Biochemist: The target is an excisionase family DNA binding protein from Actinomycetes. The site mixes greasy helix surfaces with acidic side chains and loops of exposed backbone. How does a nanobody satisfy all of these at once?

The target sequence is MTVETLADESGFGRADRNQSREDARRSAVRKWADRVPSLTIPEAAELCSVSREHLYRLVRTGAFPAVRMQGRYVVPAAAVEQLFKTAAAVAGAVEVAEWAAARQIEGGPR

The starting nanobody is QVQLQESGGGLVQPGGSLRLSCSASGSSISSYLMGWYRQALGKQRELVANISTSGITLYIDSVKGRFTISRDNAKNMVYLQMNSLKPEDTAVYFCNARRSKDGGSLSASNYWGQGTQVTVSS

The two are predicted to dock like this:
Amino acid sequence: MTVETLADESGFGRADRNQSREDARRSAVRKWADRVPSLTIPEAAELCSVSREHLYRLVRTGAFPAVRMQGRYVVPAAAVEQLFKTAAAVAGAVEVAEWAAARQIEGGPR
Amino acid sequence: QVQLQESGGGLVQPGGSLRLSCSASGSSISSYLMGWYRQALGKQRELVANISTSGITLYIDSVKGRFTISRDNAKNMVYLQMNSLKPEDTAVYFCNARRSKDGGSLSASNYWGQGTQVTVSS
Repeated sequence: MTVETLADESGFGRADRNQSREDARRSAVRKWADRVPSLTIPEAAELCSVSREHLYRLVRTGAFPAVRMQGRYVVPAAAVEQLFKTAAAVAGAVEVAEWAAARQIEGGPR
Repeated sequence: QVQLQESGGGLVQPGGSLRLSCSASGSSISSYLMGWYRQALGKQRELVANISTSGITLYIDSVKGRFTISRDNAKNMVYLQMNSLKPEDTAVYFCNARRSKDGGSLSASNYWGQGTQVTVSS
């Protein structure tokens, strides 16, 4: 079950209702993330400056930290914090997939 | 090229508030991930908060609920509202701008300001 599937069912006048539902869903995700310190894939992708499709592949294959919740992945905010901690220490580009793989070998964030 | 200038730092007592400003020039910040970092004496620079181009924010645990990052793309400004300040928040605060690149690489286009000192002491 996904919200995208619901968007396909409506026909005429759907744009206004889809915008309202998307806004409500975004608000609910923000509230949940404040309590459970996690991010949706779209949110994490924006923060990591990678495409949603790329991050989803990393998550689905187990290469990037995530938790499956009710048919969706959520990304621990701590994982993104650690990515930016690495980026702050390095003058050059940080490859997200390589960073994530190294984190799993090292046993997690410090 | 983006040039960043921080302001608003200073000396404040514990429990006080400060608002940091970051003025950007050279390019619009509308396509940049913006952030605030801090570096305390003898420590490595650490993330404080990020704000994406669409306004999605991330805070480290130690400042969550006390600090608020915001952006005003029309004025080319980024702000950090710091409330309930603690001595542990004493540091030089840096504004940062990063632009994404395709291919899953966190951008090497990475711009920093000179920093502004925040000192929290009684």

Structural biologist: In the starting model, its framework and CDR2 cover the hydrophobic helices, CDR2 serines hydrogen bond to target Glu46, and CDR3 pairs with the target backbone at Val94 and Val96. Numbering is sequential along each chain, with no antibody scheme. All structures and outcomes here are predictions, unsupported by any measured affinity.

Biochemist: Take the nanobody's leucine 58 to phenylalanine and leucine 106 to phenylalanine.

Structural biologist: The mutant ranks worse. Leu58 sits against target Leu47, Ala77 and Val80, and Leu106 against Cys48, Leu83 and Phe84. Rings seem reasonable for such greasy surroundings, but the model cannot place this mutant reliably, so the cause is unclear.

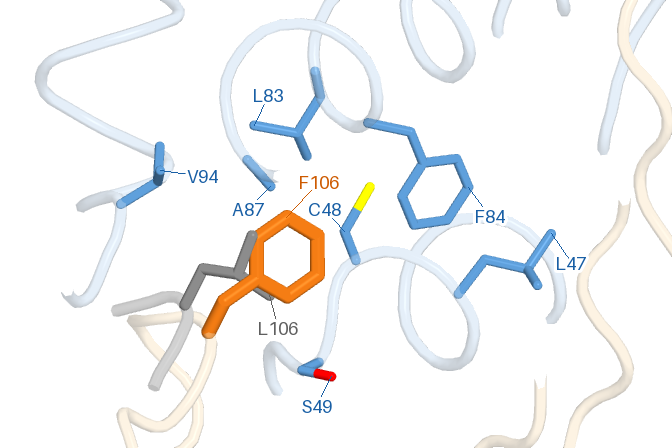
Leucine 106 to phenylalanine near target Cys48, Leu83 and Phe84, with the old side chain gray, the new one orange and target residues blue. Dashes in these pictures mark polar contacts in a single prediction; some don't hold up in repeat predictions, and the text doesn't count them.

Biochemist: What about serine 105 to glycine and serine 107 to glycine?

Structural biologist: The calculation disfavors them here. Both CDR3 serines only graze the target around Ala93, so the contacts do not explain why the binding mode becomes uncertain.

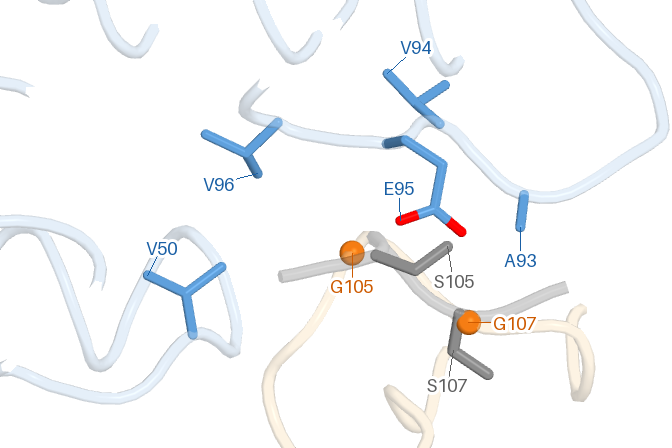
Serines 105 and 107 to glycine, beside target Ala93, Val94 and Glu95.

Biochemist: And serine 100 to methionine with serine 107 to glycine?

Structural biologist: That also ranks worse. Ser100 brushes target Ser49, and methionine is longer and greasier, but there is no dependable structure to show whether that matters.

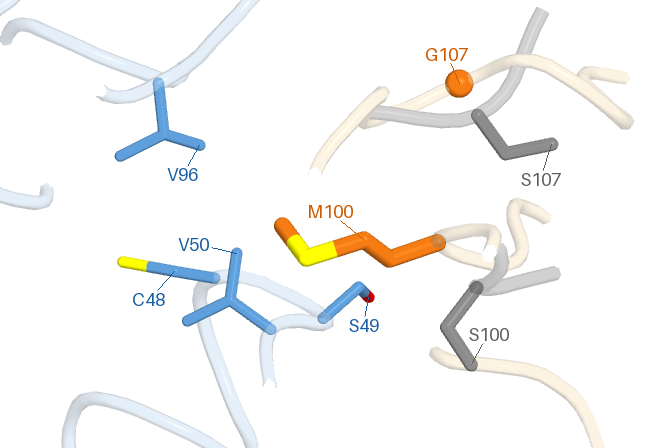
Serine 100 to methionine and serine 107 to glycine, overlaid on the earlier pose near target Ser49 and Val50.

Biochemist: Suppose we combine isoleucine 56 to valine, leucine 58 to phenylalanine and glycine 104 to tyrosine.

Structural biologist: This is favored and becomes the best design so far. In CDR2, Val56 keeps target Glu43 and Leu47 but leaves Glu46, while Phe58 extends the leucine's reach to Leu39 and Glu81. In CDR3, Tyr104 retains the backbone bond to target Val96 and adds a ring against His54. Nanobody Gly103 also gains a backbone bond to target Ser51, and nanobody Asp61 no longer sits close to the like-charged Glu81. Broader coverage plausibly helps, though no mutation can be credited alone.

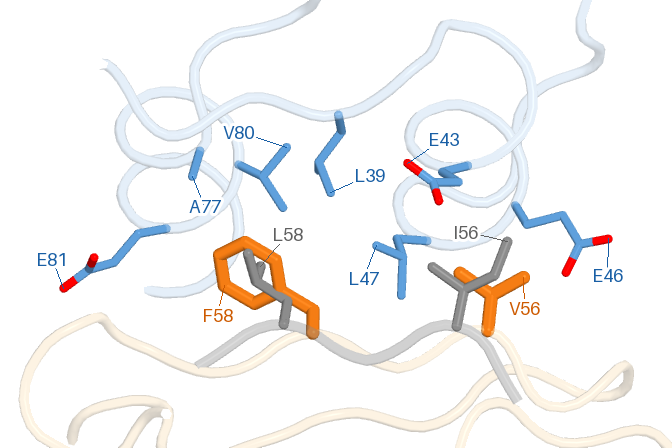
Leucine 58 to phenylalanine and isoleucine 56 to valine, among target Leu39, Glu43, Leu47 and Val80.

Biochemist: From there, glycine 103 to histidine and leucine 106 to glycine?

Structural biologist: The mutant ranks far worse, with no trustworthy placement. Glycine removes the side chain lying against target Leu83, Phe84 and Ala87, and histidine may strain the loop where it bonds to Ser51.

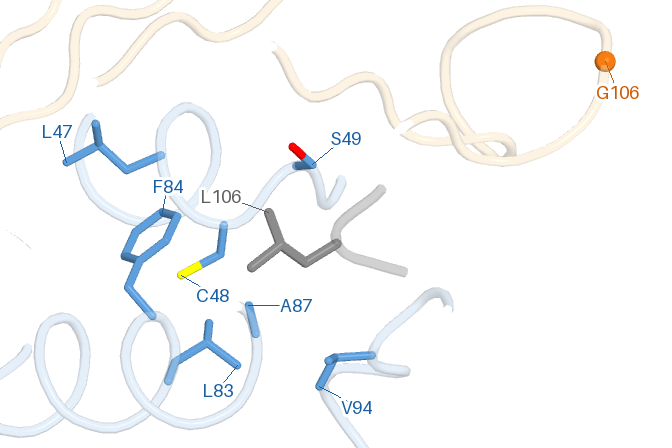
Leucine 106 to glycine, overlaid on the earlier pose near target Leu83, Phe84 and Ala87.

Biochemist: How about serine 52 to aspartate, serine 100 to aspartate and leucine 106 to valine?

Structural biologist: They are strongly disfavored, and the docking is unresolved. Ser52 hydrogen bonds to target Glu46, which would probably repel an aspartate. Asp100 puts a charge near target Ser49, and Val106 shortens a hydrophobic contact, so there are several suspects.

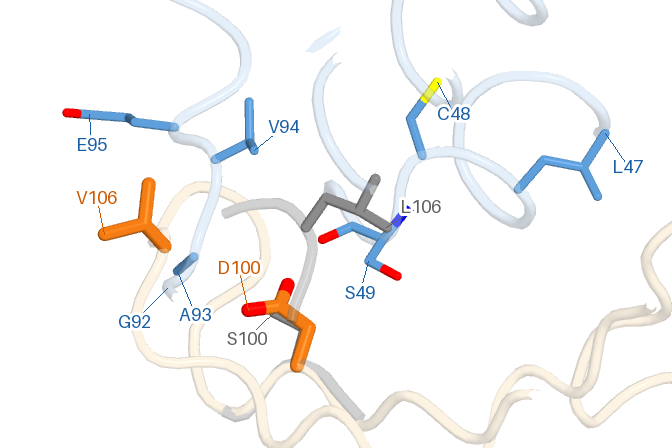
Leucine 106 to valine and serine 100 to aspartate, overlaid on the earlier pose near target Cys48, Ser49 and Val94.

Biochemist: Consider serine 54 to lysine and tyrosine 104 to phenylalanine.

Structural biologist: The pair is predicted to be harmless, ranking about the same, and is not kept. Lys54 rests against target Glu46 but gives up the serine's hydrogen bond. Phe104 keeps both target His54 and the Val96 backbone bond, suggesting that the tyrosine hydroxyl is dispensable.

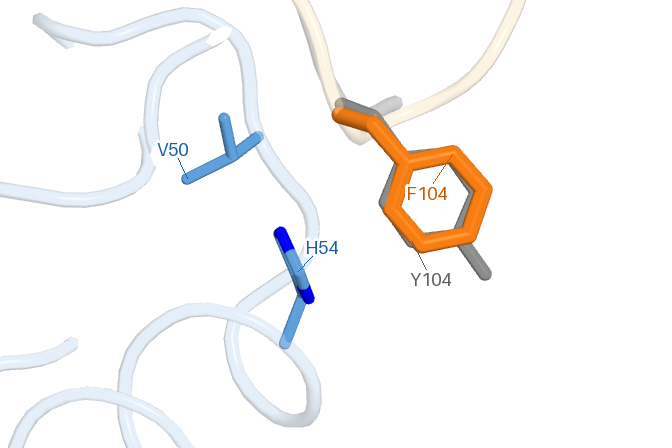
Tyrosine 104 to phenylalanine, beside target Val50 and His54.

Biochemist: What happens with leucine 33 to glycine, phenylalanine 58 to threonine and serine 105 to aspartate?

Structural biologist: The ranking falls sharply, and no reliable complex emerges. Leu33, in CDR1, covers target Phe84, and Phe58 covers the patch around Leu47. Shrinking both probably exposes greasy surface, while Asp105 brings negative charge near target Glu95.

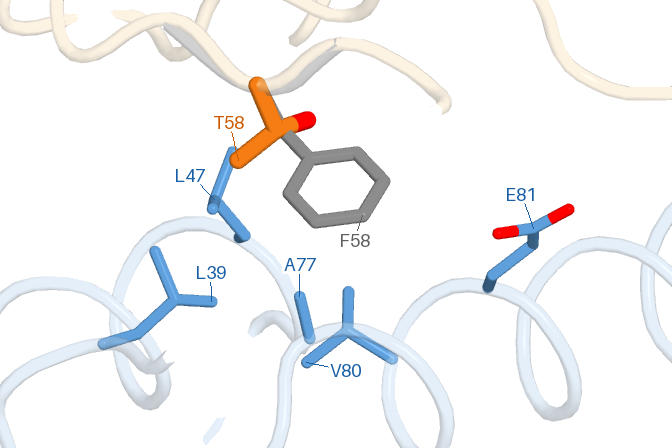
Phenylalanine 58 to threonine, overlaid on the earlier pose near target Leu39, Leu47 and Val80.

Biochemist: And valine 56 to lysine with tyrosine 104 to glutamate?

Structural biologist: It ranks worse, although Lys56 forms a salt bridge with target Glu43. Glu104 still meets target His54 and Val96, but without a ring. Nanobody Asp102 now lies near target Glu95, and nanobody Asn50 leaves Phe84. An exposed salt bridge may not repay those costs.

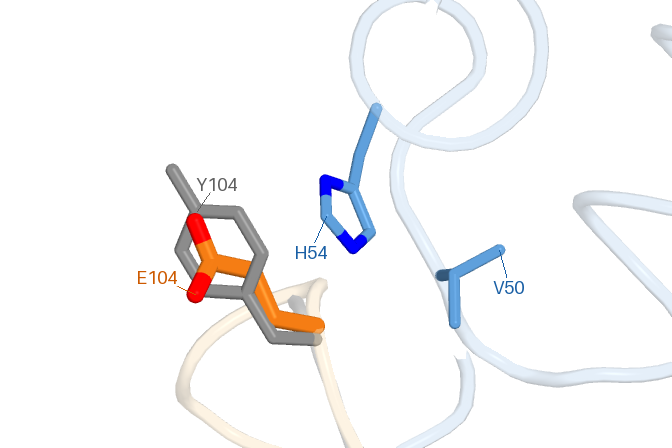
Tyrosine 104 to glutamate, beside target Val50 and His54.

Biochemist: What do serine 105 to glycine and serine 107 to glycine do in this background?

Structural biologist: Here they are favored, giving a new best design so far. Gly105 turns light contacts into a backbone hydrogen bond with target Ser49. Gly107 loses the serine's backbone bond to Ala93, but nanobody Arg98 gains a bond to the backbone of target Gly92. The same pair is disfavored in the starting design, so perhaps flexibility pays only once the loop is better anchored.

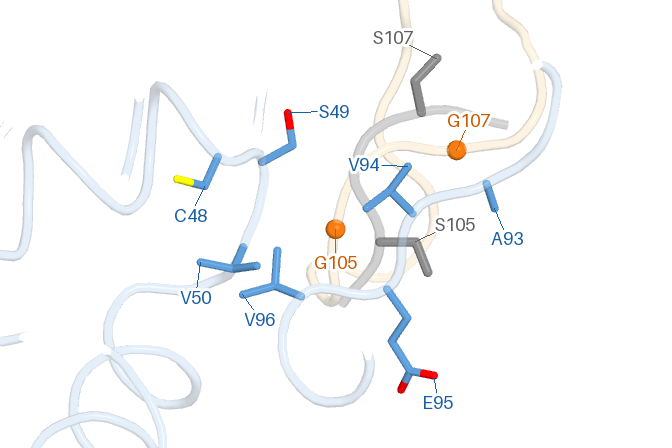
Serines 105 and 107 to glycine, between target Ser49 and Ala93 to Val96.

Biochemist: With those carried forward, leucine 33 to methionine and leucine 106 to serine?

Structural biologist: This is predicted to be very harmful, and the model settles on no clear arrangement. Both leucines touch target Phe84, and Leu106 also touches Val94. Methionine stays hydrophobic, so the small, polar serine is the likelier cause, though it is not isolated.

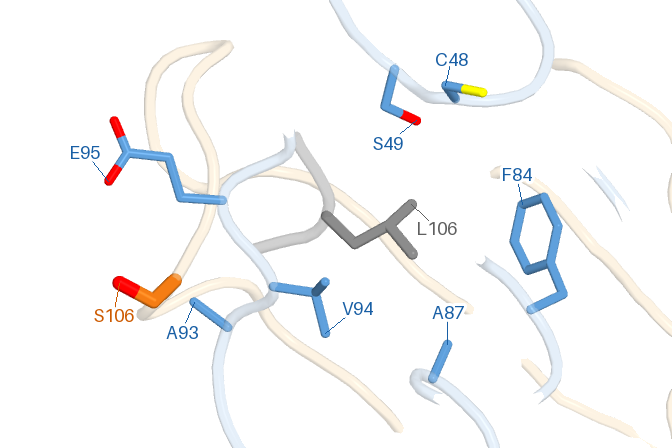
Leucine 106 to serine, overlaid on the earlier pose near target Phe84 and Val94.

Biochemist: Now asparagine 50 to tyrosine, arginine 98 to lysine and glycine 107 to histidine.

Structural biologist: The mutant ranks far worse, and it docks differently. Tyr50 lies against target Trp99 and Ala102, away from Phe84. Lys98 meets target Ala101 and Gln104, abandoning the arginine's backbone partners Ala87 and Gly92, and His107 finds no lasting partner. Lysine may be unable to bridge carbonyls as a guanidinium does, but the added bulk could also drive the move.

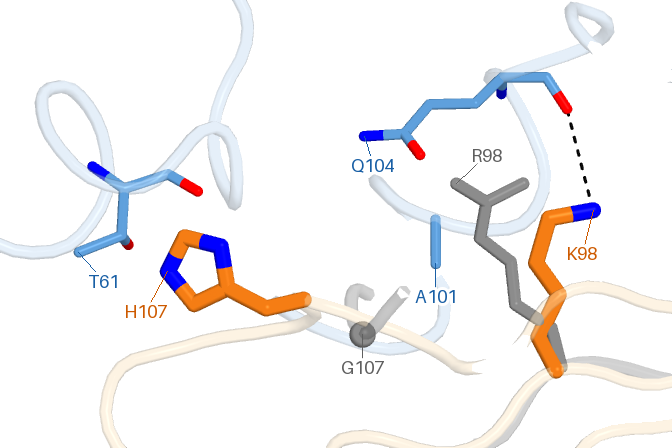
Arginine 98 to lysine and glycine 107 to histidine, with the old binder overlaid on the new pose near target Thr61, Ala101 and Gln104.

Biochemist: What of leucine 33 to aspartate and alanine 108 to lysine?

Structural biologist: The calculation strongly disfavors them. Asp33 trades hydrophobic contact with target Phe84 for a hydrogen bond to Ser49. Lys108 leans on target Gly92, while nanobody Arg98 loses its bonds to Ala87 and Gly92. The new contacts apparently cannot replace those anchors.

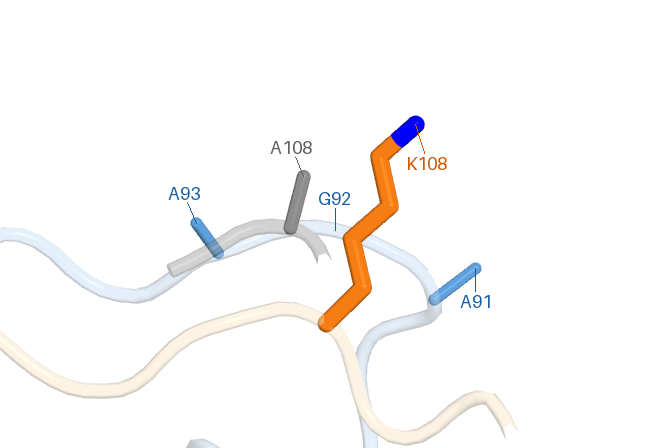
Alanine 108 to lysine, beside target Ala91, Gly92 and Ala93.

Biochemist: Then serine 52 to histidine and tyrosine 104 to glutamine?

Structural biologist: Together they rank much worse, leaving the binding mode in doubt. Histidine may be too large for the serine's bond to target Glu46, and glutamine takes the ring away from target His54.

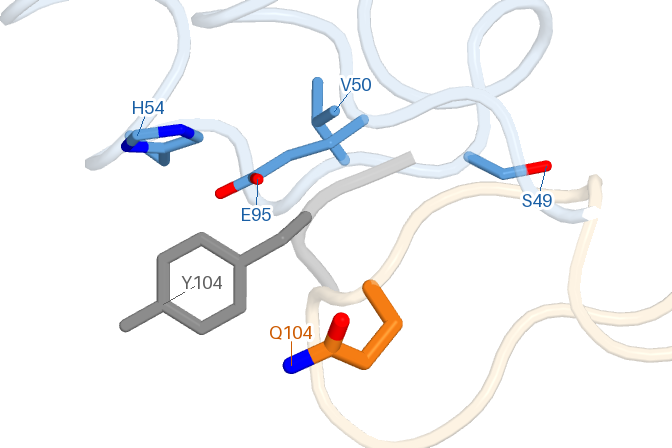
Tyrosine 104 to glutamine, overlaid on the earlier pose near target Val50 and His54.

Biochemist: And glycine 103 to serine with tyrosine 104 to glycine?

Structural biologist: These are heavily disfavored. Ser103 loses the backbone bond to target Ser51 and merely skims Glu95. Gly104 keeps Val96 but loses His54, and nanobody Ser100 releases target Ser49. That side of CDR3 seems to loosen.

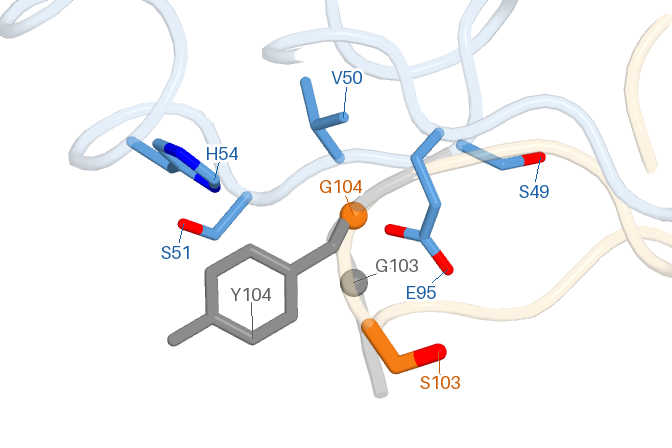
Tyrosine 104 to glycine and glycine 103 to serine, near target Ser51, His54 and Glu95.

Biochemist: How do tyrosine 104 to phenylalanine and leucine 106 to phenylalanine fare?

Structural biologist: They are predicted to be helpful, and this becomes the best design so far. Phe104 preserves the tyrosine's contacts. Phe106 gives up target Phe84 but reaches Cys48, Ser49, Leu83 and Ala87, still holding Val94. Nanobody Phe58 picks up Phe84, and Asn110 bonds to the backbone of target Ala88, although nanobody Ile60 and Ser100 lose contacts. The larger side chain at 106 probably fills its pocket better.

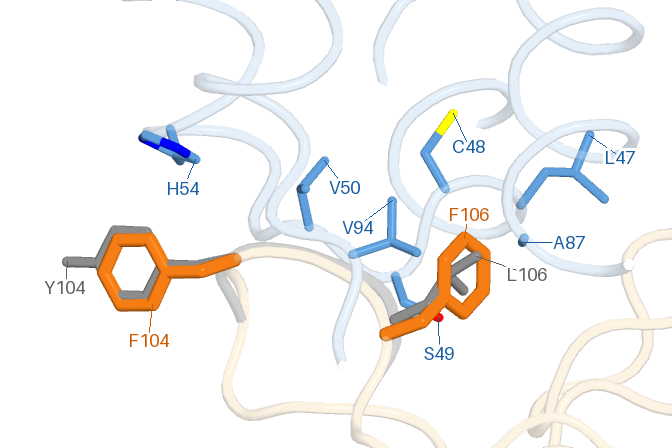
Leucine 106 and tyrosine 104 to phenylalanine, among target Cys48, Ser49, His54, Ala87 and Val94.

Biochemist: From that design, glycine 107 to arginine and alanine 108 to proline?

Structural biologist: The mutant ranks far worse. Arg107 only skirts target Ala93, and Pro108 adds Ala93 to the alanine's contact with Gly92. Nanobody Arg98 loses its bonds to target Val90 and Gly92, and Phe58 leaves Phe84. A bulkier, stiffer loop may displace them.

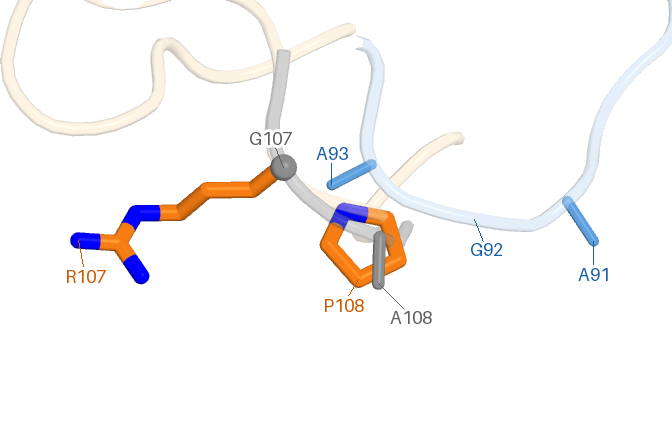
Alanine 108 to proline and glycine 107 to arginine, beside target Ala91, Gly92 and Ala93.

Biochemist: What about serine 54 to threonine and phenylalanine 106 to leucine?

Structural biologist: That is disfavored. Thr54 keeps the hydrogen bond to target Glu46, but Leu106 retreats to Phe84 and Val94, and the recent gains at nanobody Phe58 and Asn110 disappear. This supports a ring at 106, though the threonine could contribute.

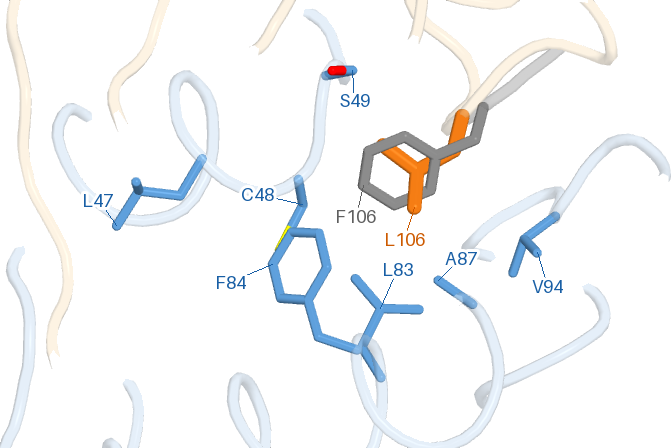
Phenylalanine 106 to leucine, among target Cys48, Leu83, Phe84 and Val94.

Biochemist: Which design comes out best overall?

Structural biologist: The one carrying Val56, Phe58, Phe104, Gly105, Phe106 and Gly107. It ranks far better than the start, with a confidently predicted interface.

Its sequence is QVQLQESGGGLVQPGGSLRLSCSASGSSISSYLMGWYRQALGKQRELVANISTSGVTFYIDSVKGRFTISRDNAKNMVYLQMNSLKPEDTAVYFCNARRSKDGFGFGASNYWGQGTQVTVSS

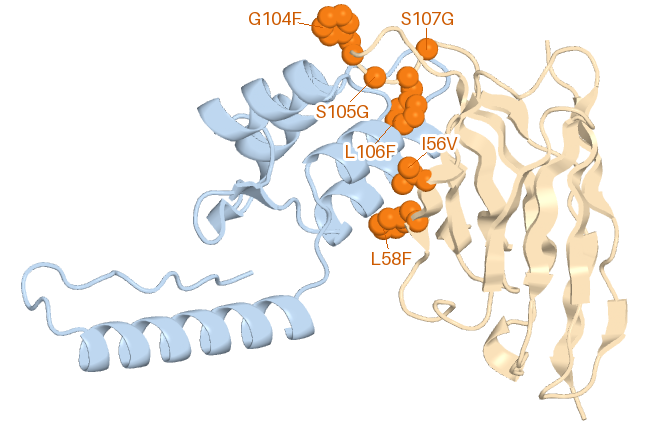
The final complex, with the target pale blue, the nanobody pale orange and side chains that differ from the start as orange spheres.

Biochemist: So what does this target want from a binder?

Structural biologist: The predictions favor broad hydrophobic coverage secured by backbone hydrogen bonds. That means phenylalanine at nanobody 58 over target Leu47 and Val80, with compact Val56 nearby, leucine at 33 against Phe84, and an aromatic ring at 104 against His54. Phenylalanine at 106 suits the pocket between target Cys48, Leu83 and Val94, at least with the other mutations present.

They also favor glycines at nanobody 103, 105 and 107 in that setting, as CDR3 pairs with the target backbone at Ser49, Ser51, Val94 and Val96. Arg98 ties down the target's Ala87 to Gly92 stretch, and small hydroxyl side chains suit the edge by Glu46.

Since mutations come in groups, single positions remain uncertain, but the predictions argue against shrinking the hydrophobic anchors or making them polar, placing acids near target Glu46 or Glu95, and crowding or stiffening the nanobody loop at 107 and 108.